# An antibody Fv against the Lentzea immunity protein Imm1

The target is Imm1, an immunity protein from Lentzea; the sequence shown may be one domain of it. Immunity proteins protect bacteria from toxins. The binder is an antibody Fv, a paired VH and VL. Residues are numbered sequentially along each chain, not by an antibody scheme.

Target sequence: MTNSLSVWYFRDVDDDDEPVAVYTAAALDALLDDVLANHQPHPTVVVADGRPTVGALGLPDHQLKFATDRESGTAALYLMDAQARRAWTTKSEPATATLWLDRDADVAFPSDSVVSLAQLREALHEFMRTAERPTCVQWQEFDVF

Starting design: VH: QVQLVQSGAEVKKPGSSVKVSCKASGGSVSKYVISWVRQAPGQGLEWMGWIFQKKDKTNYAQKFQGRVIITADESSNTAYMELNSLKSEDTAVYYCAKGLSKGNSISELWNALILDIWGQGTMVTVSS VL: DIVLTQTPLSLPVSLGDQASISCRSSQSHGESPLFFPLHWYLQKPGQSPKLLIYKVSFRISGVPDRFSGSGSGTDFTLKISRVEAEDLGVYFCSQPDLPDGATFGAGTKLELK

In silico complex, binder last:
Amino acid sequence: MTNSLSVWYFRDVDDDDEPVAVYTAAALDALLDDVLANHQPHPTVVVADGRPTVGALGLPDHQLKFATDRESGTAALYLMDAQARRAWTTKSEPATATLWLDRDADVAFPSDSVVSLAQLREALHEFMRTAERPTCVQWQEFDVF
Amino acid sequence: QVQLVQSGAEVKKPGSSVKVSCKASGGSVSKYVISWVRQAPGQGLEWMGWIFQKKDKTNYAQKFQGRVIITADESSNTAYMELNSLKSEDTAVYYCAKGLSKGNSISELWNALILDIWGQGTMVTVSS
Amino acid sequence: DIVLTQTPLSLPVSLGDQASISCRSSQSHGESPLFFPLHWYLQKPGQSPKLLIYKVSFRISGVPDRFSGSGSGTDFTLKISRVEAEDLGVYFCSQPDLPDGATFGAGTKLELK
């Protein structure tokens, strides 16, 4: 059974803090196409809606982030799990593309975290189904929260 | 750019109350987590509580539970901190501060207690 | 509750010195402090605190690269490679508390000899 996702990304002139809800695989593909169609000044944030929250602010117990580069056809993913107190990025052979985890702090994804857009799409579909760290890509531990 | 401007200094008697205002400009106070932090003369910083008006949530440090009330008014774009039953040890500079706001994501909530913009401070003196 | 212990409480320096300020957290969550990142603030005389470094090592825009933060687990350090007059003031570390509060260290006063 496919879970729903809440997704934060830059859209048009409306910078509302409200997420886009994704209920189907087709909607996820359409959302990814929209992400790729527009410049993203920050990573896209993804939350699986069925997971618990923590603290008085109601923070999700996890956070998936991804960045893309349309020109090179590349992406990188980050996953934080507050219950495990662990974070990861994707793991790959080193690449020359620079993808940003935090543009304001000039924090880049590791050079060996770059995956294809096809791998990004497959990983997000798996995440929607399982709400767990996707197994279709390789991961490495990462200490930045 | 967001700025926070606080109300002026106050002199209070023990047992009374004080209400300090924190007016935001360059952004909506309701969209930020606004914290209140105080500093007694020559001392360090002490977190008191926060408000996130967009979700109608507040949280208070246990030390101040029952004496502090933090509110916000979206129409005036102003947050407030009221401290009741004042004692001489409540003499301090009171600051409002907003949580770090980066991008268009839930990351702002994880960063809610990273205080990037501070008000100028409000001196509250409690003396007989 | 988290207790943050800063050392030293006072750090006399000459301009151009290297300075090092420590912050130790009473709280550890196993082998990863990821959920409780540590932040650094500078309060110059007569001013409000200003965020300097967040999440251990990330400098806020406009903070010079002579400032660096490091650490893991319960032990964190702020270093200034060459102290300038504008760096004088009180440095506070800060860490979130699990029930959505925050704790500050007592401060380290960086001052001229």

Every structure and every binding outcome on this page is computed by a structure prediction model; nothing here is measured.

## The site

In the starting model, three VH residues cover the target's Ala56–Leu57 loop: Trp50 and Asn59 touch Ala56, while Trp50 and Phe52 touch Leu57. VH Lys54 forms salt bridges with target Asp17 and Glu18, and VH Lys102 pairs with target Asp104. CDR-H3 continues across the target: Asn104 on Tyr9, Ser105 on Trp8, Leu109 on Leu59, and Trp110 on Val54, Leu59, Met80 and Ala82.

VL holds the other side. Phe35 packs on Ala82, Arg85 and Phe145, Phe58 on Ala105, Val107 and Val144, and Asp100 on Gly55 and Ala56. Tyr54 hydrogen-bonds to Asp102.

Each trial below is built on the best design so far.

## CDR-H3 over Trp8 and Leu59

**Trial 1** is VH S105N + I106L, whose predicted consequence for binding is that it holds at about the same level. The best design so far stays as it was. Asn105 still packs on target Trp8, as Ser105 did, and Leu106 only grazes that residue, where Ile106 had no steady contact. Both substitutions are mild, one polar for polar and one greasy for greasy, which probably explains the small effect. VH Asn104 does lose Tyr9, and VL Asp100 loses its contacts with Gly55 and the Ala56 backbone.

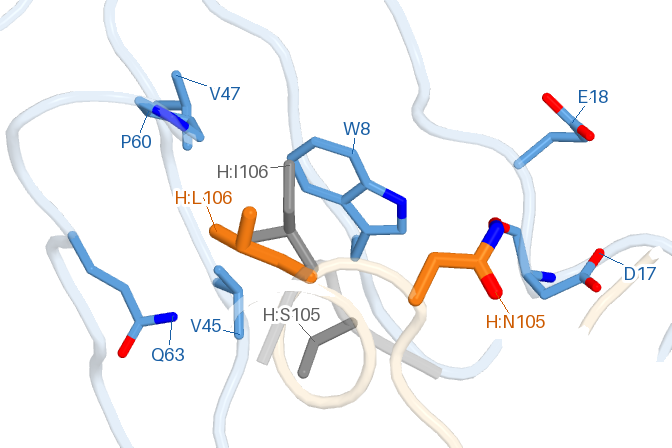
Close-up of VH S105N + I106L near target Trp8, Val45 and Gln63, with the old side chains gray, the new ones orange and the target's residues blue. Each close-up shows one of several predicted models, with close polar atoms joined by dashes; the discussion ignores those that don't recur across predictions.

Trial 2 takes the VH L109K + W110N variant, which is not carried forward: it is predicted to bind the target far worse. Leu109 had packed on target Leu59, and Trp110 on Val54, Leu59, Met80 and Ala82. The model settles on no dependable pose for the variant, so its new contacts cannot be read. A likely reason is that a charged and a small polar side chain suit this greasy patch poorly, but the trial does not separate the two.

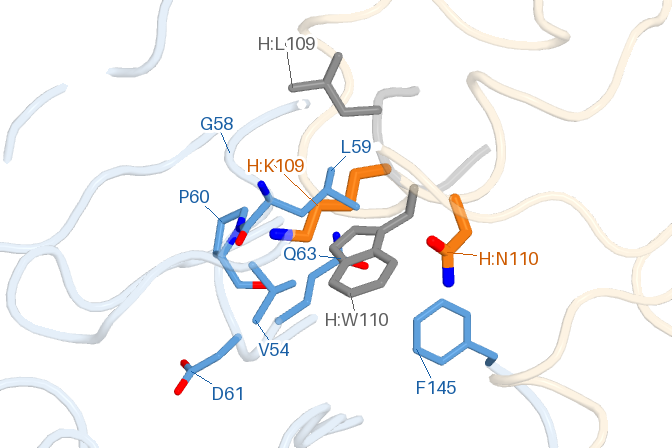
Close-up of VH L109K + W110N, laid onto the earlier design's pose, near target Val54, Leu59 and Pro60.

## CDR-H3 and the VL loops

With VH S105F + VL F58M in trial 3, the interaction is predicted to be essentially undisturbed, and neither substitution is kept. Phe105 packs on target Trp8, just as Ser105 did. Met58 keeps Ala105 but loses Val107 and Val144. Elsewhere, VL Glu31 gains a salt bridge with Arg85 and VL Pro37 reaches Phe145, while VH Asn104 loses Tyr9 and VL Tyr54 and Lys55 lose their hydrogen bonds. Gains and losses may roughly cancel.

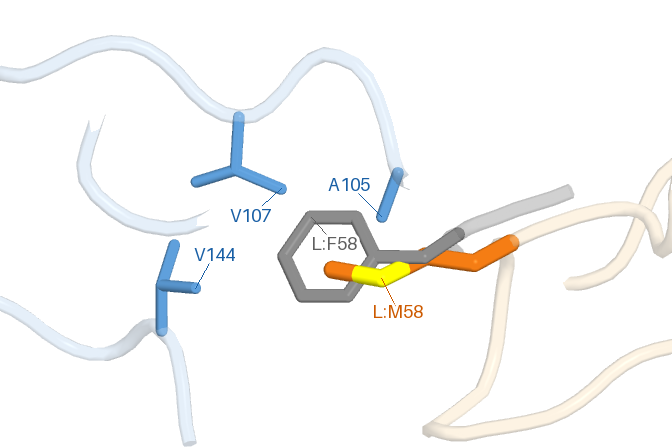
Close-up of VL F58M near target Ala105, Val107 and Val144.

Swap in VH L109K + VL H29W + D100I for trial 4 and the binder is predicted to end up far weaker, so the best design so far is retained. Leu109 had packed on target Leu59; Asp100 had packed on Gly55 and Ala56 and hydrogen-bonded to the Ala56 backbone; His29 had no steady contact. Again no reliable pose emerges. L109K is shared with trial 2, which makes a lysine facing Leu59 a suspect, though it has not been tested alone.

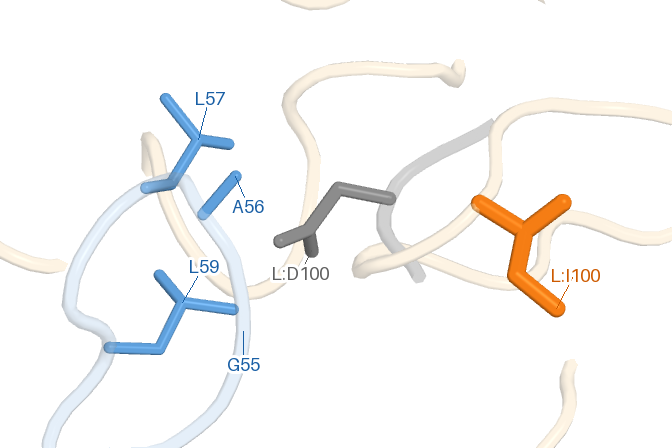
Close-up of VL D100I, laid onto the earlier design's pose, near target Gly55, Ala56, Leu57 and Leu59.

Trial 5 tests VL S32N + D100E, and its effect on target engagement is predicted to be comparable to the best design so far, which stands. Asn32 makes only a slight contact with target Arg85, where Ser32 had packed. Glu100 keeps the negative charge of Asp100 but touches nothing steadily, so the contacts with Gly55 and Ala56 are gone. VH Ile106 now packs on Val45, which may offset part of the loss.

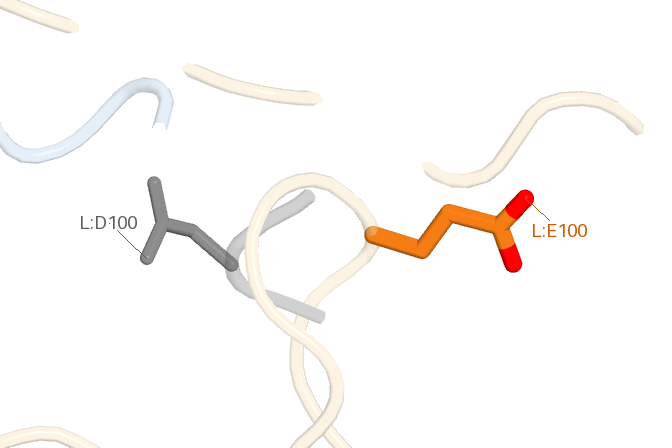
Close-up of VL D100E, with the old binder laid onto the new pose; no target residue is close enough to be drawn.

## CDR-H2 and the acidic loop

Trial 6 is VH K54L + VL P96I + L98E, and binding is predicted to hold at about the same level; none of the three is carried forward. Lys54 had made salt bridges with target Asp17 and Glu18, and Leu54 has no steady contact. Neither VL substitution gains one. However, VH Lys102 now forms a salt bridge with Asp17, so one lysine may be standing in for another beside this acidic loop. VH Val33 also reaches Leu57, and Asn104 loses Tyr9.

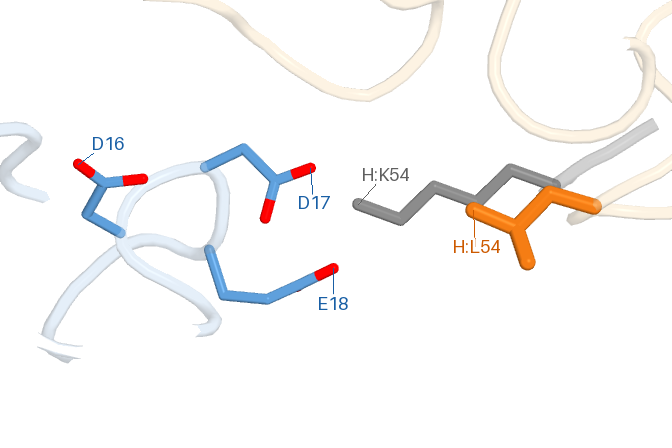
Close-up of VH K54L near target Asp16, Asp17 and Glu18.

The VH V33M + K57V + S107R variant of trial 7 is set aside, as it is predicted to bind the target worse. All three new side chains gain packing: Met33 on target Leu57, Val57 on Ala56 and Arg107 on Val45, where the old residues had only light contacts. Meanwhile Asn104 loses Tyr9, Trp110 loses Ala82, and VL Phe35 loses Phe145. The lost aromatic packing may outweigh the gains, but the contacts do not settle which substitution is responsible.

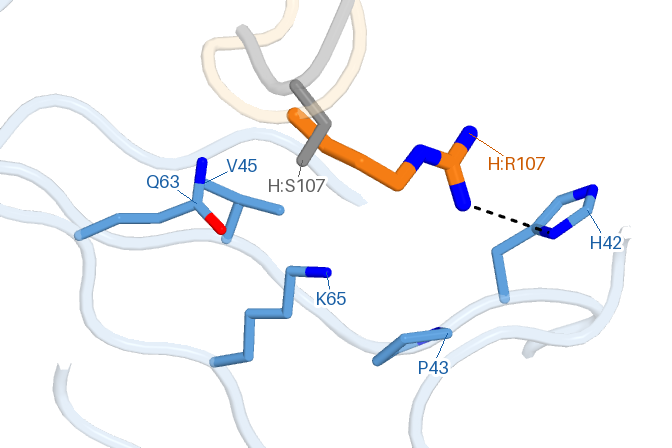
Close-up of VH S107R near target His42, Pro43, Val45, Gln63 and Lys65.

## The middle of CDR-H3

Due to VH S105F + S107G in trial 8, the interaction is predicted to be reinforced. Both substitutions are carried forward in a new best design so far. Phe105 packs on target Trp8, as Ser105 did, and Gly107 still makes only slight contacts, now with Trp8 and Gln63. VL Phe58 gains Asp102, while VH Asn104 loses Tyr9. A large aromatic side chain plausibly suits Trp8, yet S105F alongside F58M brought no gain in trial 3, so the credit stays with the pair.

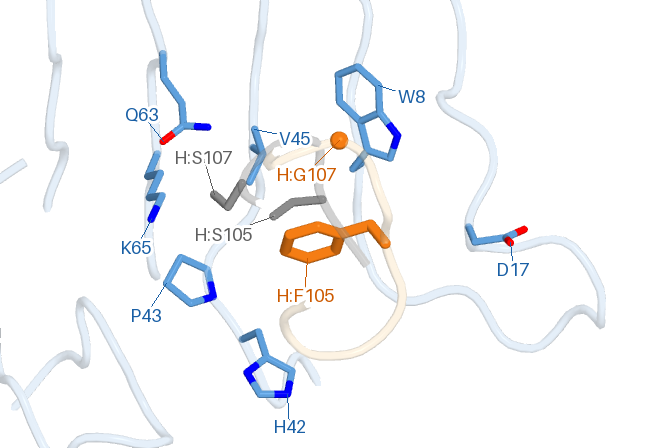
Close-up of VH S105F + S107G near target Trp8, Asp17, Val45, Gln63 and Lys65.

Swap in VH N59G + L109M + VL L98Q for trial 9 and the predicted result is a weaker binder; the trial 8 design stays in place. Gly59 has no side chain to replace Asn59's packing on target Ala56. Met109 keeps Leu59 and adds Leu57, so the contacts at that position do not explain the decline. VL residue 98 touches nothing steadily before or after, and VL Phe58 loses Asp102 and Val144. The missing Asn59 contact is one plausible cause.

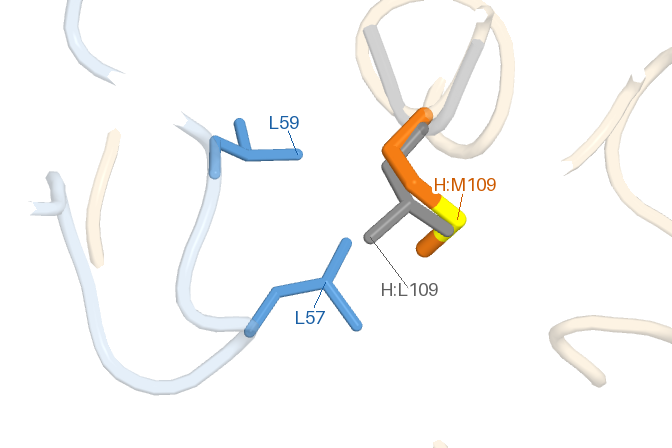
Close-up of VH L109M near target Leu57 and Leu59.

## Lys65 and the VL side

Trial 10 tests VH E108I + VL Y54W, and its effect on target engagement is predicted to be reduced relative to the best design so far, so neither is kept. In that design Glu108 forms a salt bridge with target Lys65; uncharged Ile108 cannot, and has no steady contact. Trp54 packs on Ala105 but gives up Tyr54's hydrogen bond to Asp102. VL Phe58 also loses Asp102 and Val144. Losing the charge pair is a likely contributor.

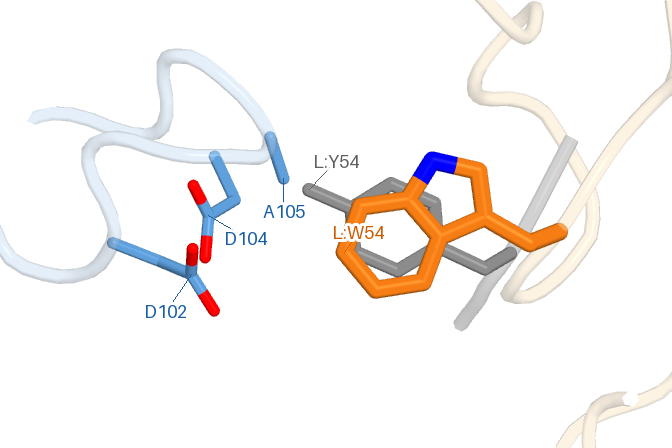
Close-up of VL Y54W near target Asp102, Asp104 and Ala105.

Trial 11 is VH E108W + VL F35L, and binding is predicted to worsen; the best design so far is unchanged. Trp108, like Ile108, loses the salt bridge with target Lys65 and finds no steady contact. Leu35 keeps Met80, Ala82 and Phe145 but drops Asp81 and Arg85, which Phe35 had also covered. VH Lys102 loses a salt bridge with Asp102. A smaller, non-aromatic side chain at VL 35 probably covers less of this surface.

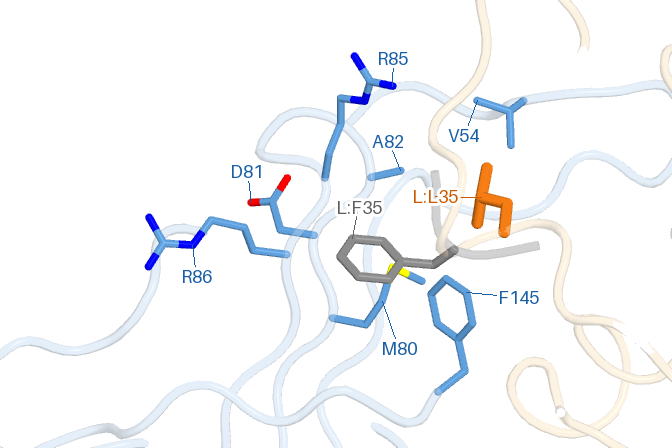
Close-up of VL F35L near target Met80, Asp81, Ala82, Arg85 and Phe145.

The VL F35M + P37L + D100N variant of trial 12 is not adopted: it is predicted to bind the target worse. Met35 loses all of Phe35's steady contacts, with Met80, Asp81, Ala82, Arg85 and Phe145. Leu37 packs on Phe145, recovering only a small part. Asn100, which lacks aspartate's charge, loses the hydrogen bond to the Ala56 backbone. The loss of Phe35's broad packing is a reasonable explanation, though three substitutions are mixed here.

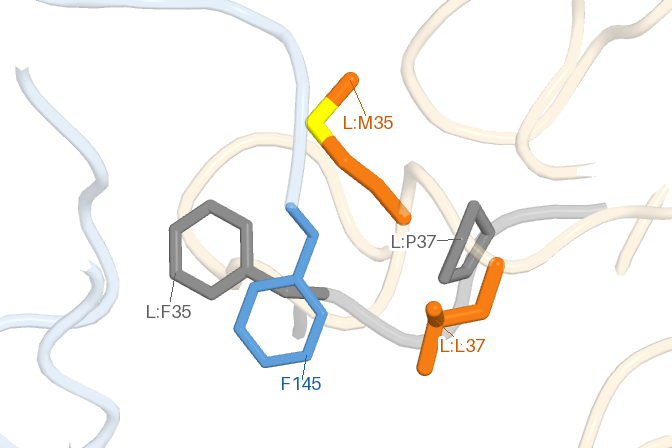
Close-up of VL F35M + P37L near target Phe145, with the old binder laid onto the new pose.

## Position 104 and the CDR-L3 edge

Due to VH N104Y + VL G101T in trial 13, the interaction is predicted to be reinforced, and both substitutions join the best design so far. Tyr104 packs on target Phe10, as Asn104 did, but with a larger aromatic side chain that plausibly suits an aromatic partner better. Thr101, like Gly101, has no steady contact. Gly107 gains a hydrogen bond from its backbone to Gln63, VL Leu34 reaches Met80 and VL Pro99 reaches Leu59. VL Tyr54 and Phe58 both lose Asp102.

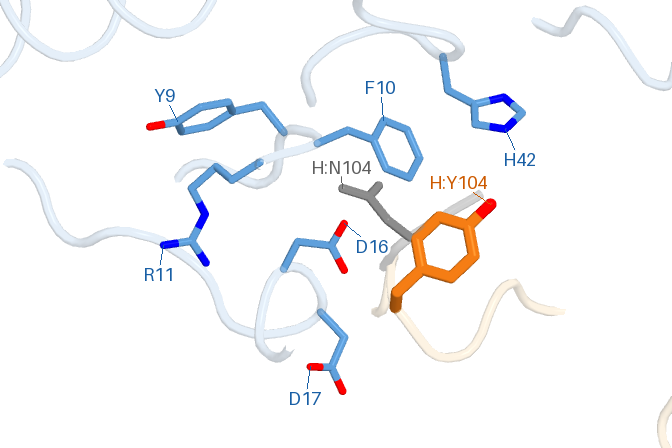
Close-up of VH N104Y near target Tyr9, Phe10, Asp17 and His42.

Swap in VH G107D + VL L98E + P99K for trial 14 and the binder is predicted to end up stronger; all three are carried forward. Asp107 trades Gly107's backbone hydrogen bond to Gln63 for a salt bridge with target Lys65, while neighbouring Glu108 gives up its own. Glu98 lightly meets Gly55 and Arg85. Lys99 swaps Pro99's packing on Leu59 for a slight contact with Ala56. VL Asp100 gains Leu57, and VH Ile106 gains Val45. An acid opposite Lys65 makes sense by charge, but the trial does not isolate it.

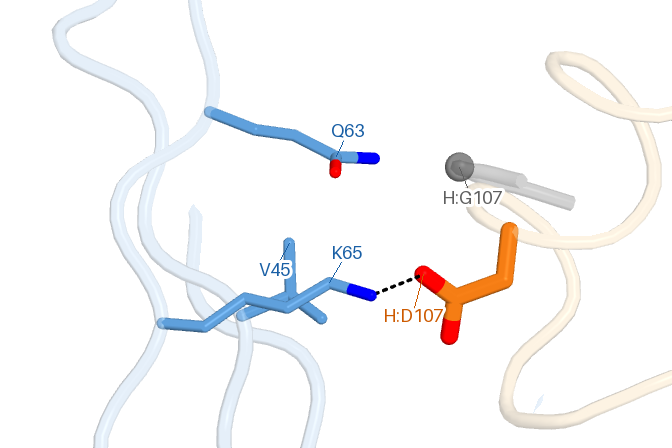
Close-up of VH G107D near target Val45, Gln63 and Lys65, with the old binder laid onto the new pose.

Trial 15 tests VH N59S + VL F36M + Y54H, and its effect on target engagement is predicted to be reduced relative to the best design so far, which is retained. Ser59, smaller than Asn59, loses the packing on target Ala56. Residue 36 has no steady contact in either form, and His54 loses Tyr54's light touch on Asp102 and Ala105. VH Val33 gains Leu57 and Trp110 gains Pro60, but Lys102 loses its salt bridge with Asp104. That lost charge pair and the bare Ala56 are plausible causes.

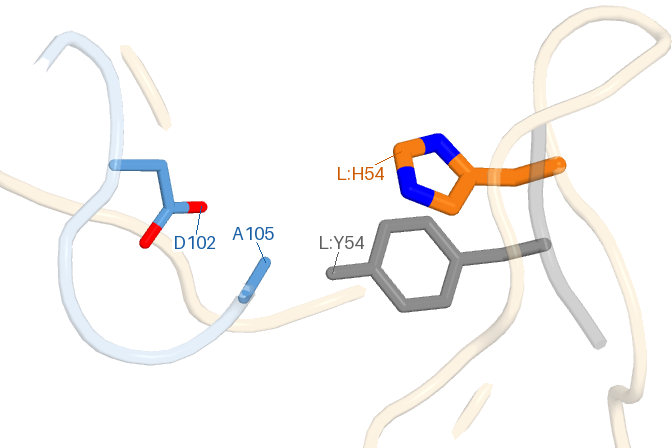
Close-up of VL Y54H near target Asp102 and Ala105.

## The overall best design

The best design overall is the one from trial 14, predicted to bind far better than the start. It differs by VH N104Y + S105F + S107D and VL L98E + P99K + G101T.

Final design: VH: QVQLVQSGAEVKKPGSSVKVSCKASGGSVSKYVISWVRQAPGQGLEWMGWIFQKKDKTNYAQKFQGRVIITADESSNTAYMELNSLKSEDTAVYYCAKGLSKGYFIDELWNALILDIWGQGTMVTVSS VL: DIVLTQTPLSLPVSLGDQASISCRSSQSHGESPLFFPLHWYLQKPGQSPKLLIYKVSFRISGVPDRFSGSGSGTDFTLKISRVEAEDLGVYFCSQPDEKDTATFGAGTKLELK

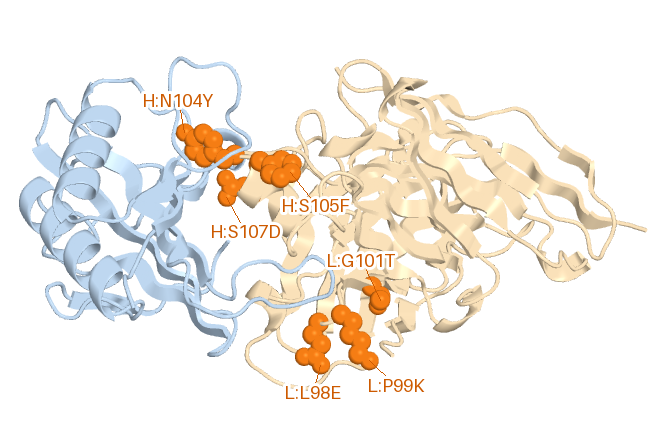
The whole final complex, with the target pale blue, the binder pale orange and the side chains that differ from the start as orange spheres.

## What this target wants from a binder

The predictions favor an aromatic and greasy centre ringed by well-placed charges. On VH, Trp50 and Phe52 cover target Ala56 and Leu57, and neither was varied. Asn59 also packs on Ala56; both smaller replacements accompany weaker predicted binding, always with other substitutions. At 109, a greasy side chain suits Leu59, and lysine is best avoided, since both variants carrying it fall far. Trp110 beside it covers Leu59 and Met80.

At 104, tyrosine reaches Trp8, Tyr9, Phe10 and His42 in the final model. Phenylalanine at 105 is compatible with strong predicted binding, but its own benefit is unproven.

Charge should oppose charge. The loop at Asp17 and Glu18 favors lysines, supplied by VH Lys31 and Lys54, though losing Lys54 alone among them was tolerated when Lys102 moved in. Lys102 otherwise serves Asp102 and Asp104. Target Lys65 favors an acid, from VH 108 or, in the final design, 107; uncharged residues at 108 accompanied losses while 107 was glycine.

On VL, Phe35 looks worth keeping, because leucine and methionine both cover less and both accompany weaker predictions. Phe58 packs on Ala105, Val107 and Val144, but methionine there was tolerated. Asp100 can hold the Ala56–Leu57 backbone, yet glutamate did no clear harm, so its importance remains open.